Designing a minibinder for NirD

The target is NirD, the small subunit of nitrite reductase, from Bacillaceae. The sequence shown may cover only one domain of the protein.

Target sequence: MFKTITRIPVAHYSNLKERKGFSIKIDQIEIALFKLSNGKIFAIENRSPIPKGGVLSKGIINGEYLYCPVYDLKISLADGKVQEPESGKVRTFKVEIKENIVFIVL

Starting binder, 76 residues: GETLTINRKKFEEERRRAREKLKKTKNKRPYALVILDGDDVVIIIAKTRKELEELAKSLKPDFYFIVPAAFFEEEQ

The two are predicted to dock like this:
Amino acid sequence: MFKTITRIPVAHYSNLKERKGFSIKIDQIEIALFKLSNGKIFAIENRSPIPKGGVLSKGIINGEYLYCPVYDLKISLADGKVQEPESGKVRTFKVEIKENIVFIVL
Amino acid sequence: GETLTINRKKFEEERRRAREKLKKTKNKRPYALVILDGDDVVIIIAKTRKELEELAKSLKPDFYFIVPAAFFEEEQ
């Protein structure tokens, strides 16, 4: 095994508000955490894939997509892919939930 | 909203310390209190969740989590 997997607790699941981004910074890694209405949690890099695009934690959630209307961005939360007509990808992070605790897996 | 900041190096160091303490304990199912307070990380092991809840109330950290200590077992 060439790498160590670390589970870092970042939130109490029940405290997360639906469709509201929660900002987490682990060293230099900026992460946006989202809870959907169906209870599913996604974690993506909190920096816009375009320069000067701001932070993604302030985006609008609908289904499994994040919308940033100022820059006309639509990003899939599941795989981080930017939807047409734009292109690009943001990093996604694995999330685990155990006993009301949300963990980021790094 | 608030931003949670975590120093990963300190978290890894505290997890390693906690794992060493767990090797010496006879507890069957110990718990861990993870305290995230500014740039600092502290992990405290105890026999029961209730002990750690009382400690957290006394310390009033910015962020804390109480988990079964087994959650910190290293995976390969």
């Amino acid at each position: 095994m060439f790498k160590t997997i670390t589970r870092i607790p970042v939130a109490h699941y029940s405290n997360l508000k639906e469709r509201k981004g929660f900002s987490i910074k682990i060293d230099q890694i900026e992460i946006a955490l989202f809870k959907l209405s169906n209870g599913k949690i996604f974690a993506i890099e909190n920096r816009s894939p375009i320069p000067k695009g701001g932070v993604l934690s302030k985006g609008i959630i609908n289904g499994e997509y994040l919308y940033c209307p100022v820059y006309d961005l639509k990003i899939s939360l599941a795989d981080g892919k930017v939807q047409e007509p734009e292109s690009g990808k943001v990093r996604t992070f694995k999330v685990e939930i155990k006993e009301n605790i949300v963990f980021i897996v790094l | 909203g608030e931003t949670l900041t975590i120093n990963r190096k300190k978290f890894e160091e505290e997890r390693r310390r906690a794992r060493e303490k767990l090797k010496k304990t006879k507890n069957k199912r110990p718990y861990a209190l993870v305290i995230l307070d500014g740039d600092d990380v502290v992990i405290i092991i105890a026999k029961t969740r209730k002990e750690l809840e009382e400690l957290a109330k006394s310390l009033k950290p910015d962020f804390y989590f109480i988990v079964p200590a087994a959650f910190f077992e290293e995976e390969q």

The site spans the target's strand residues T6 to H12 and S23 to I26, the adjoining D27, and a patch around K98, E99, I101 and F103. All structures and binding outcomes here are computed predictions, not laboratory measurements.

Each variant is compared with the baseline, the best design so far, and its edits carry forward only if it improves on that design. Residues belong to the binder unless marked as the target's.

Q: L52, in the second helix, has no lasting contact with the target. What does L52A do?

A: Predicted binding is essentially unchanged. Alanine makes no steady contact either, so the interface probably has little use for this side chain.

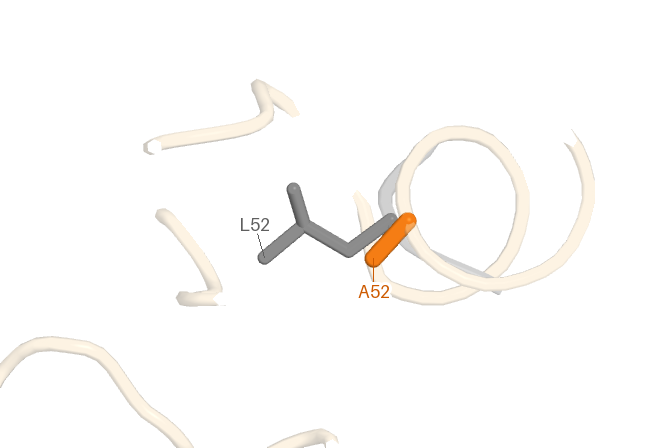
L52A, with no target residue near enough to draw; close-ups show the old side chain in gray, the new in orange and target residues in blue. Each close-up shows one of several predicted models, with close polar atoms joined by dashes; only those that persist from model to model count as bonds in the text.

Q: E74, in the C-terminal loop, also stays clear of the target. What follows from E74D?

A: The modelled interaction holds level. Aspartate keeps the charge on a shorter side chain and likewise finds no steady partner.

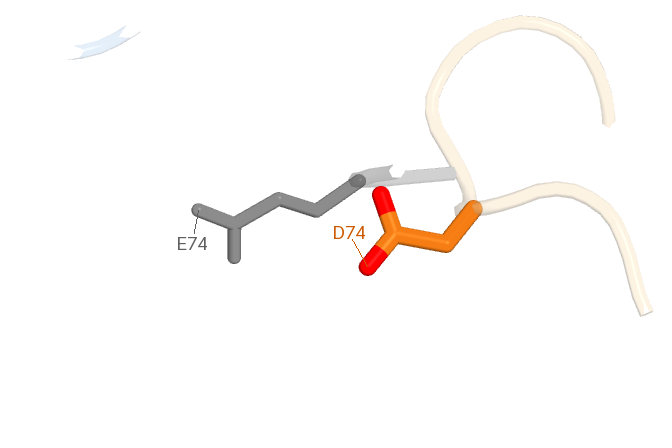
E74D, with the old binder laid onto the new pose and no target residue near enough to draw.

Q: Loop residue T5 grazes target K25. R8, in the first helix, rests against target I26 and L106 and makes a backbone hydrogen bond to target D27. How does T5I/R8L fare?

A: It brings a predicted gain and becomes the baseline. I5 still only grazes target K25, while L8 lies against target I8 and I26 and keeps the backbone bond. Leucine plausibly suits these hydrophobic neighbors better than a charged arginine, though neither edit is tested alone.

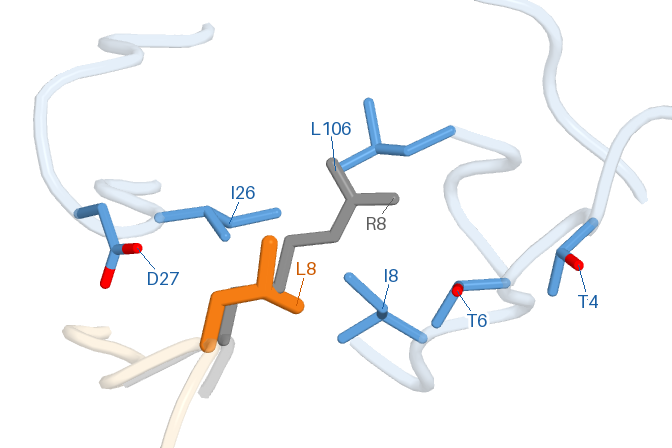
R8L among target T6, I8, I26, D27 and L106.

Q: F11, in the first helix, covers target T6, I8 and P9. F65, in the third strand, covers target P9 through H12. What happens with F11W/F65Y?

A: The modelled interaction gets weaker. W11 loses target T6, and Y65 touches target P9 and I101 but leaves V10 through H12. The larger ring, the added hydroxyl or both may fit poorly on these surfaces.

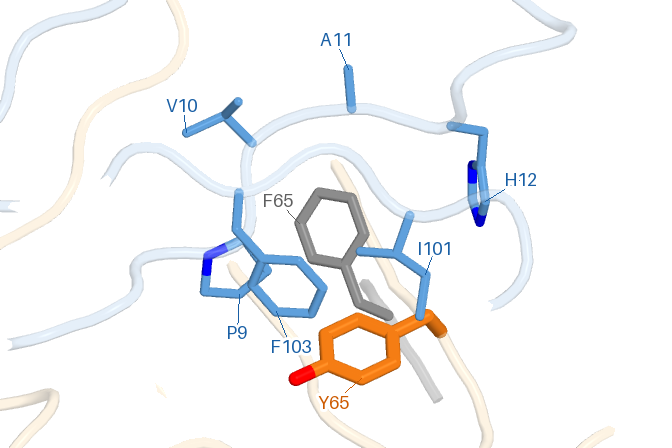
F65Y beside target P9 through H12, I101 and F103.

Q: E2, in the N-terminal loop, brushes target F22 and S23. What is the effect of E2P?

A: The variant is predicted to bind more tightly and becomes the baseline. P2 sits against target S23, I24 and K25, and its neighbor T3 gains a backbone hydrogen bond with target S23. Proline restricts the backbone, which may help the loop line up along the target strand.

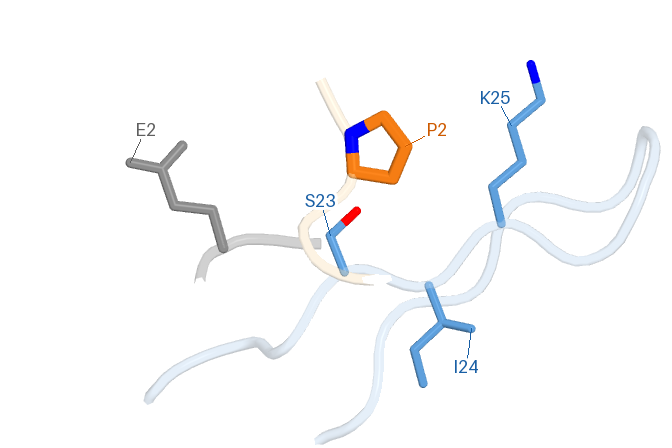
E2P beside target S23, I24 and K25, with the old binder laid onto the new pose.

Q: I5 lightly touches target K25, while L8 meets target I8 and I26 and bonds through its backbone to target D27. What about I5E/L8D?

A: The predicted loss is large, and the model cannot place the binder reliably. No new contacts can be read. Aspartate among hydrophobic residues and near the acidic target D27 is a plausible cause, but I5E may contribute.

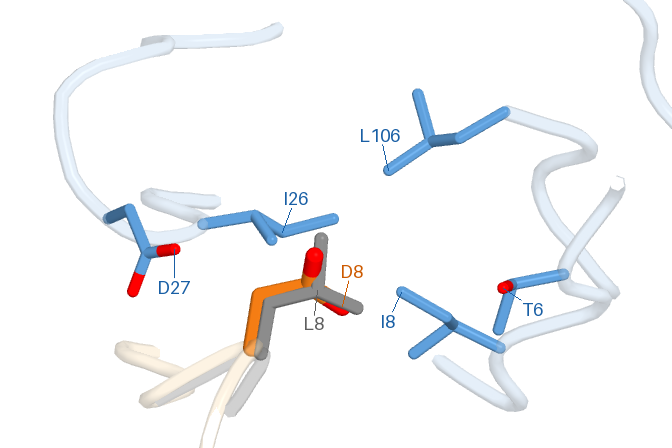
L8D with target T6, I8, I26, D27 and L106.

Q: R49, in the second helix, just reaches target E99. F65 contacts target P9 through H12 and I101. Where does R49E/F65Y lead?

A: The modelled interaction gets much weaker. E49 has no steady partner, and Y65 retains only target P9. Glutamate may be repelled by target E99, and tyrosine again covers less of the surface than phenylalanine, so either edit could be costly.

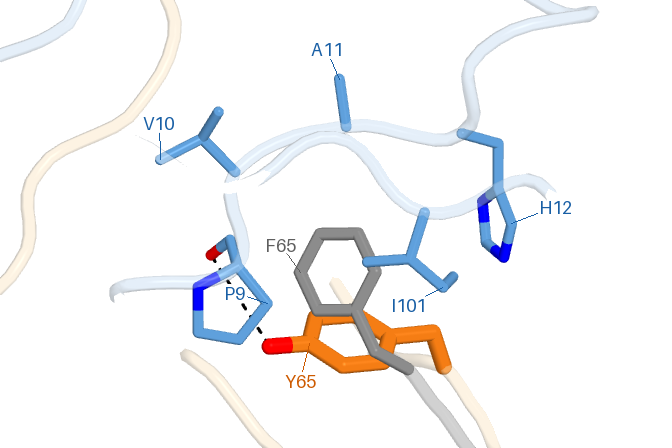
F65Y with target P9 through H12 and I101.

Q: P2 lies along target S23 to K25. Loop residue I6 touches target I8 and I26 and pairs its backbone with target K25 and D27. R15, in the first helix, skims target T4 to R7. What does P2W/I6F/R15Q do?

A: This variant is predicted to bind far more weakly. W2 merely brushes target S23, and Q15 has no lasting contact. F6 keeps the old contacts and adds target P9, but F11 loses target I8. Crowding by the new ring and the missing proline are both possible causes.

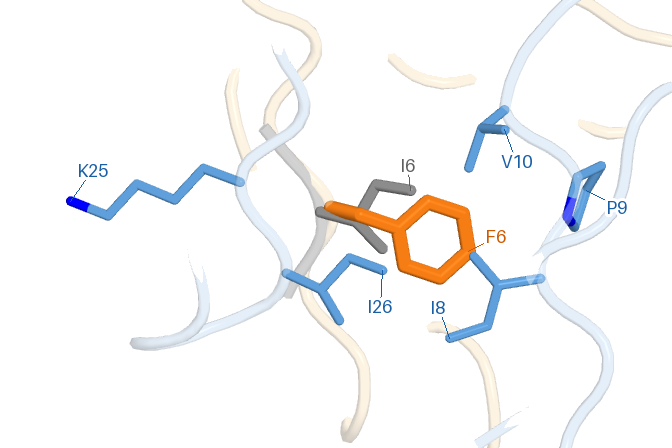
I6F among target I8, P9, V10, K25 and I26.

Q: I6 sits against target I8 and I26. In the C-terminal loop, A70 has no steady partner and F71 touches target F103. How does I6V/A70E/F71M compare?

A: The modelled interaction gets stronger, and all three edits enter the baseline. V6 preserves the isoleucine's contacts, E70 forms a salt bridge with target K98, and M71 reaches target K98 as well as F103. Elsewhere, Y31 gains a hydrogen bond to target E99. The charge pair and the flexible methionine may help, but their shares are unknown.

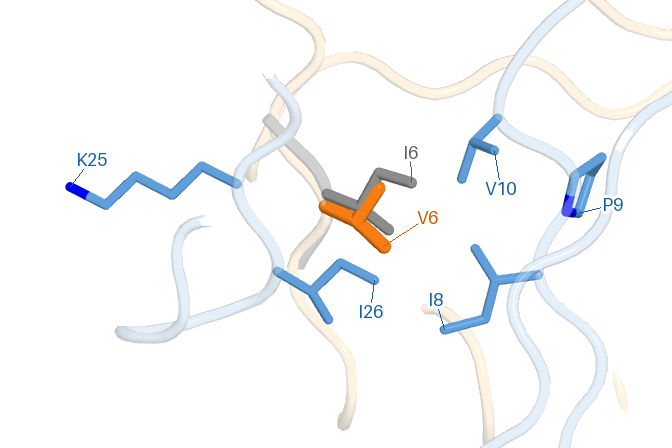
I6V among target I8, P9, V10, K25 and I26.

Q: L8 now touches target I26 and L106. Y31, in the first strand, hydrogen-bonds to target E99, and F65 covers target P9 through H12 and I101. What comes of L8R/Y31R/F65R?

A: A large predicted loss follows. R8 hydrogen-bonds to target T6 and the backbone of L106 but leaves I26. R31 scarcely reaches target E99, and R49 loses a salt bridge to that residue. R65 holds only target P9, adding a bond to its backbone. The new polar contacts apparently cannot repay the lost packing and other bonds.

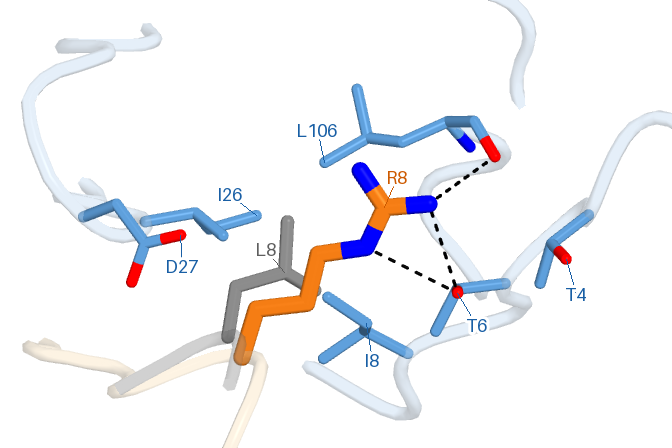
L8R with target T6, I8, I26, D27 and L106.

Q: F65 spans target P9 through H12 and I101. What happens with F65L alone?

A: Binding is predicted to weaken. L65 keeps target P9 through H12 but misses I101, and V34 loses target P9. Hydrophobicity alone seems insufficient here, and the broad phenyl ring probably fills the space better.

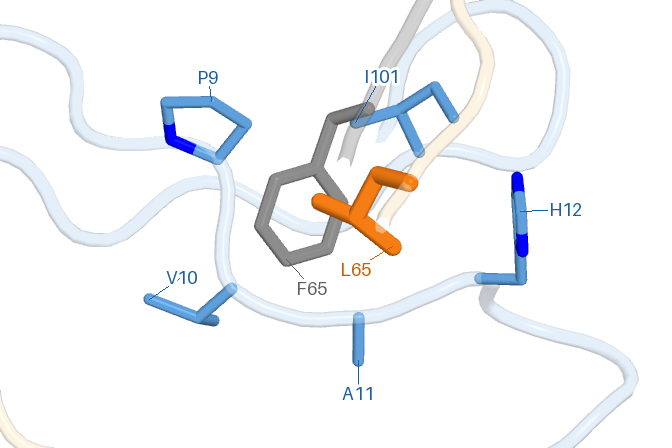
F65L beside target P9 through H12 and I101.

Q: E75, near the binder's C-terminus, leans on target I5. What does E75D change?

A: The prediction hardly moves. The shorter aspartate has no steady contact, which suggests that this peripheral touch contributes little.

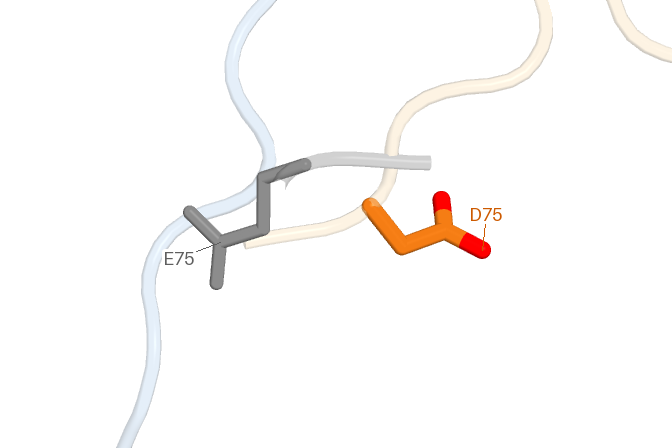
E75D, with the old binder laid onto the new pose and no target residue near enough to draw.

Q: L4, in the N-terminal loop, nestles against target V10 and I24 and pairs its backbone with target K25. How does L4T fare?

A: The result is a predicted loss. T4 still touches target V10, hydrogen-bonds to its backbone and pairs with target S23 and K25, but it loses I24. A small polar side chain probably fills this hydrophobic spot less well, despite the added bonds.

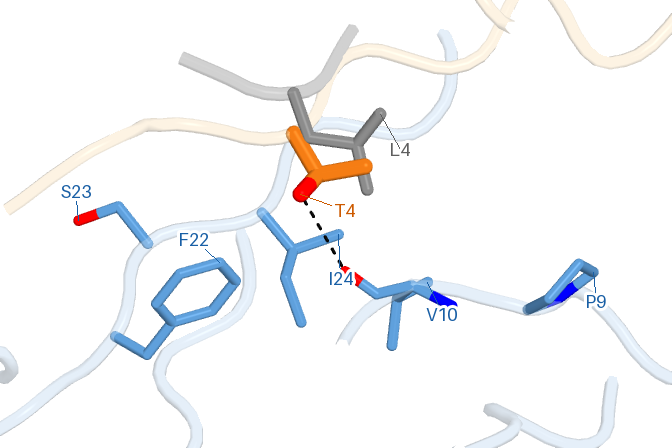
L4T with target P9, V10, F22, S23 and I24.

Q: L8 rests on target I26 and L106, and V34, in the first strand, rests on target P9. What is the effect of L8H/V34I?

A: The variant is predicted to bind more weakly. I34 keeps the valine's contact. H8 hydrogen-bonds to target T6 and touches I8 and L106, but gives up I26. That exchange resembles the one with L8R and may explain the loss, though V34I cannot be ruled out.

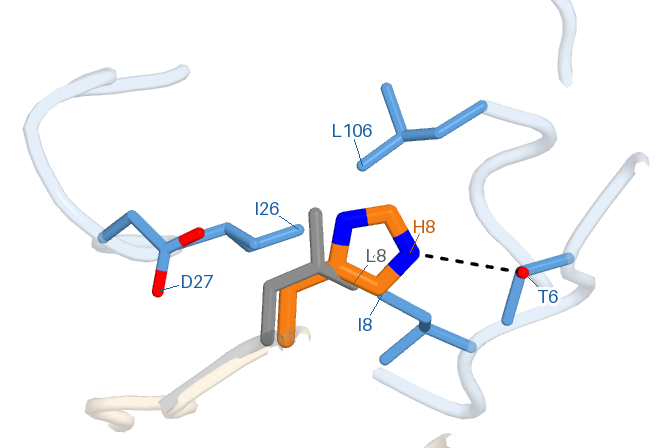
L8H with target T6, I8, I26, D27 and L106.

Q: V6 meets target I8 and I26, with backbone bonds to target K25 and D27. What does the reversal V6I do?

A: Predicted binding stays about the same, and the baseline keeps valine. Isoleucine makes the same contacts, so either branched side chain seems to fit. The earlier gain from I6V/A70E/F71M therefore probably comes from position 70, position 71 or both.

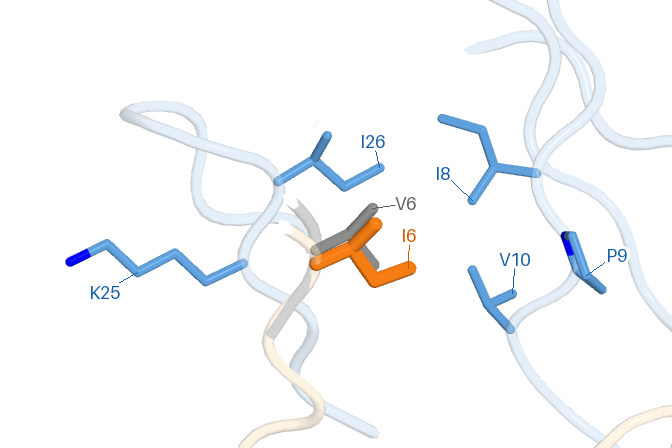
V6I among target I8, P9, V10, K25 and I26.

Q: L4 contacts target V10 and I24, E70 pairs with target K98, and E75 touches target I5. What follows from L4E/E70I/E75Y?

A: The modelled interaction gets far weaker, leaving the binder's placement too uncertain to read contacts. L4E brings a charge to a hydrophobic spot, and E70I removes the acidic half of a salt bridge. Both are plausible costs, and the role of E75Y is unknown.

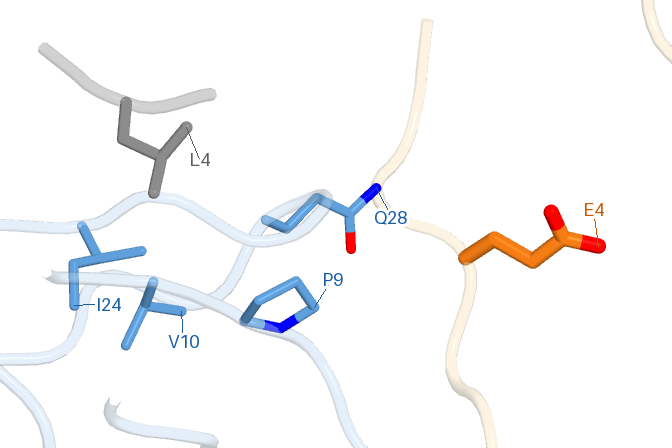
L4E near target P9, V10, I24 and Q28, with the variant laid onto the earlier design's pose.

Q: In the third strand, F65 covers target P9 through H12 and I101, and V67 touches target I101 and F103. What about F65S/V67M?

A: There is a predicted loss. S65 only skims the surface the ring covered, while M67 touches target P9 and I101 but leaves F103. Methionine seems to shift toward the vacated space without making up for the ring.

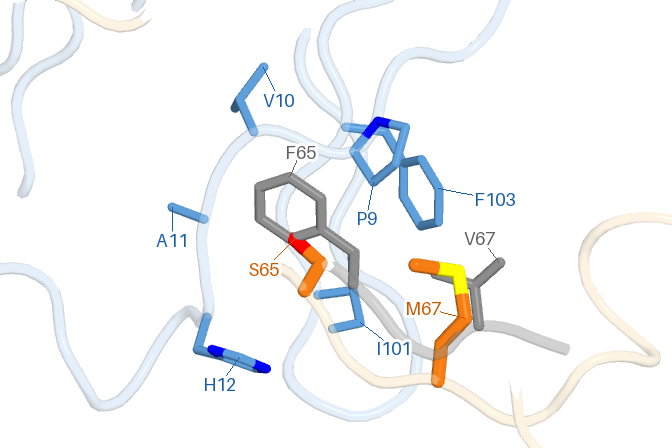
F65S/V67M with target P9 through H12, I101 and F103.

Q: E12, in the first helix, touches and hydrogen-bonds to target T6. What does E12T do?

A: The modelled interaction is about as strong as before. T12 has no steady contact, and Y31 loses its bond to target E99, so neither hydrogen bond appears essential.

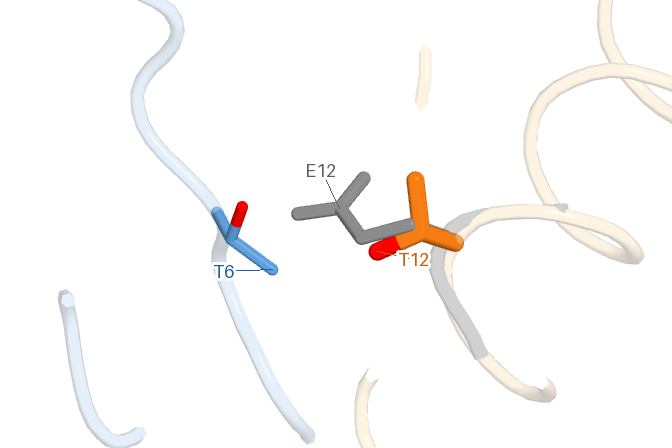
E12T beside target T6.

Q: L4 sits against target V10 and I24, and F11 lies across target T6 through P9. How does L4F/F11L compare?

A: It is predicted to bind much more weakly. F4 keeps the leucine's contacts and adds target F22, whereas L11 retains only target I8. Lost coverage at position 11 is a likely cause, although the bulkier F4 may also disturb the fit.

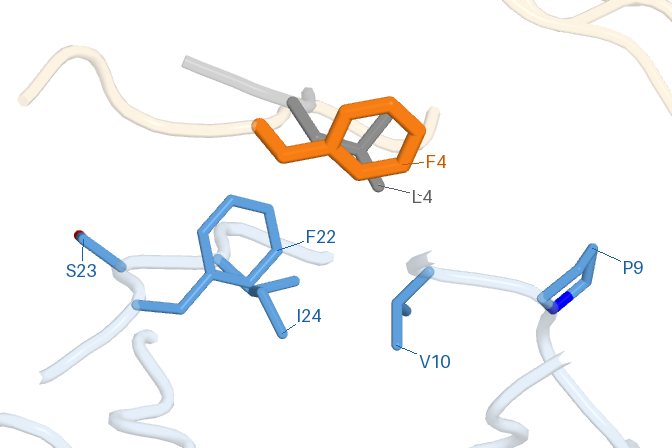
L4F with target P9, V10, F22, S23 and I24.

The best design overall carries E2P/T5I/I6V/R8L/A70E/F71M. It is predicted to bind much more tightly than the starting binder, and its interface is modelled with confidence.

Final sequence: GPTLIVNLKKFEEERRRAREKLKKTKNKRPYALVILDGDDVVIIIAKTRKELEELAKSLKPDFYFIVPAEMFEEEQ

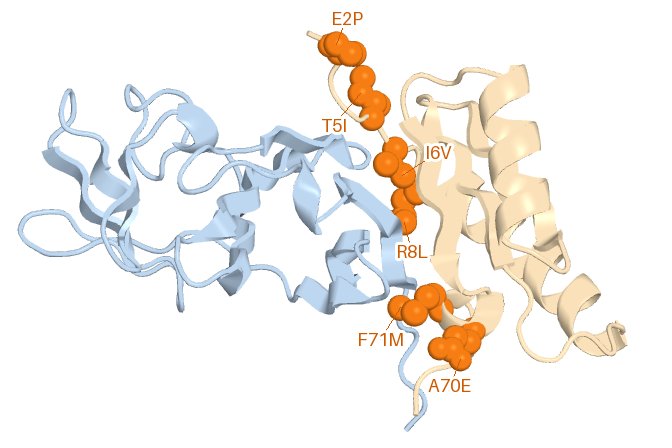
The final complex, with the target in pale blue, the binder in pale orange and the side chains that differ from the start as orange spheres.

For this target, the predictions favor an N-terminal segment that pairs its backbone with target K25 and D27 and presents aliphatic side chains. Leucine suits position 4, against target V10 and I24. Valine or isoleucine suits position 6, against target I8 and I26, and leucine appears to suit position 8, against target I26 and L106. Proline at position 2 gives a predicted gain on its own, although its direct contacts come and go.

The predictions also favor phenylalanine at position 11, across target T6 through P9, and at position 65, across target P9 through H12 and I101. The evidence is firmer for position 65, which is tested alone. At the other end of the site, the favored design sets E70 against target K98, R49 against target E99, and V67 and M71 against target F103, though none of these is isolated. Positions 12, 52, 74 and 75 tolerate the edits tried singly.

The changes to avoid, judging by the predicted losses, are polar or charged side chains at positions 4, 8 and 65, and larger or smaller substitutes for the two phenylalanines. An acid facing target E99 and an aromatic ring at position 6 are also suspect. Much of this evidence comes from combined edits, but across these variants the predictions favor well-fitted hydrophobic packing over extra hydrogen bonds.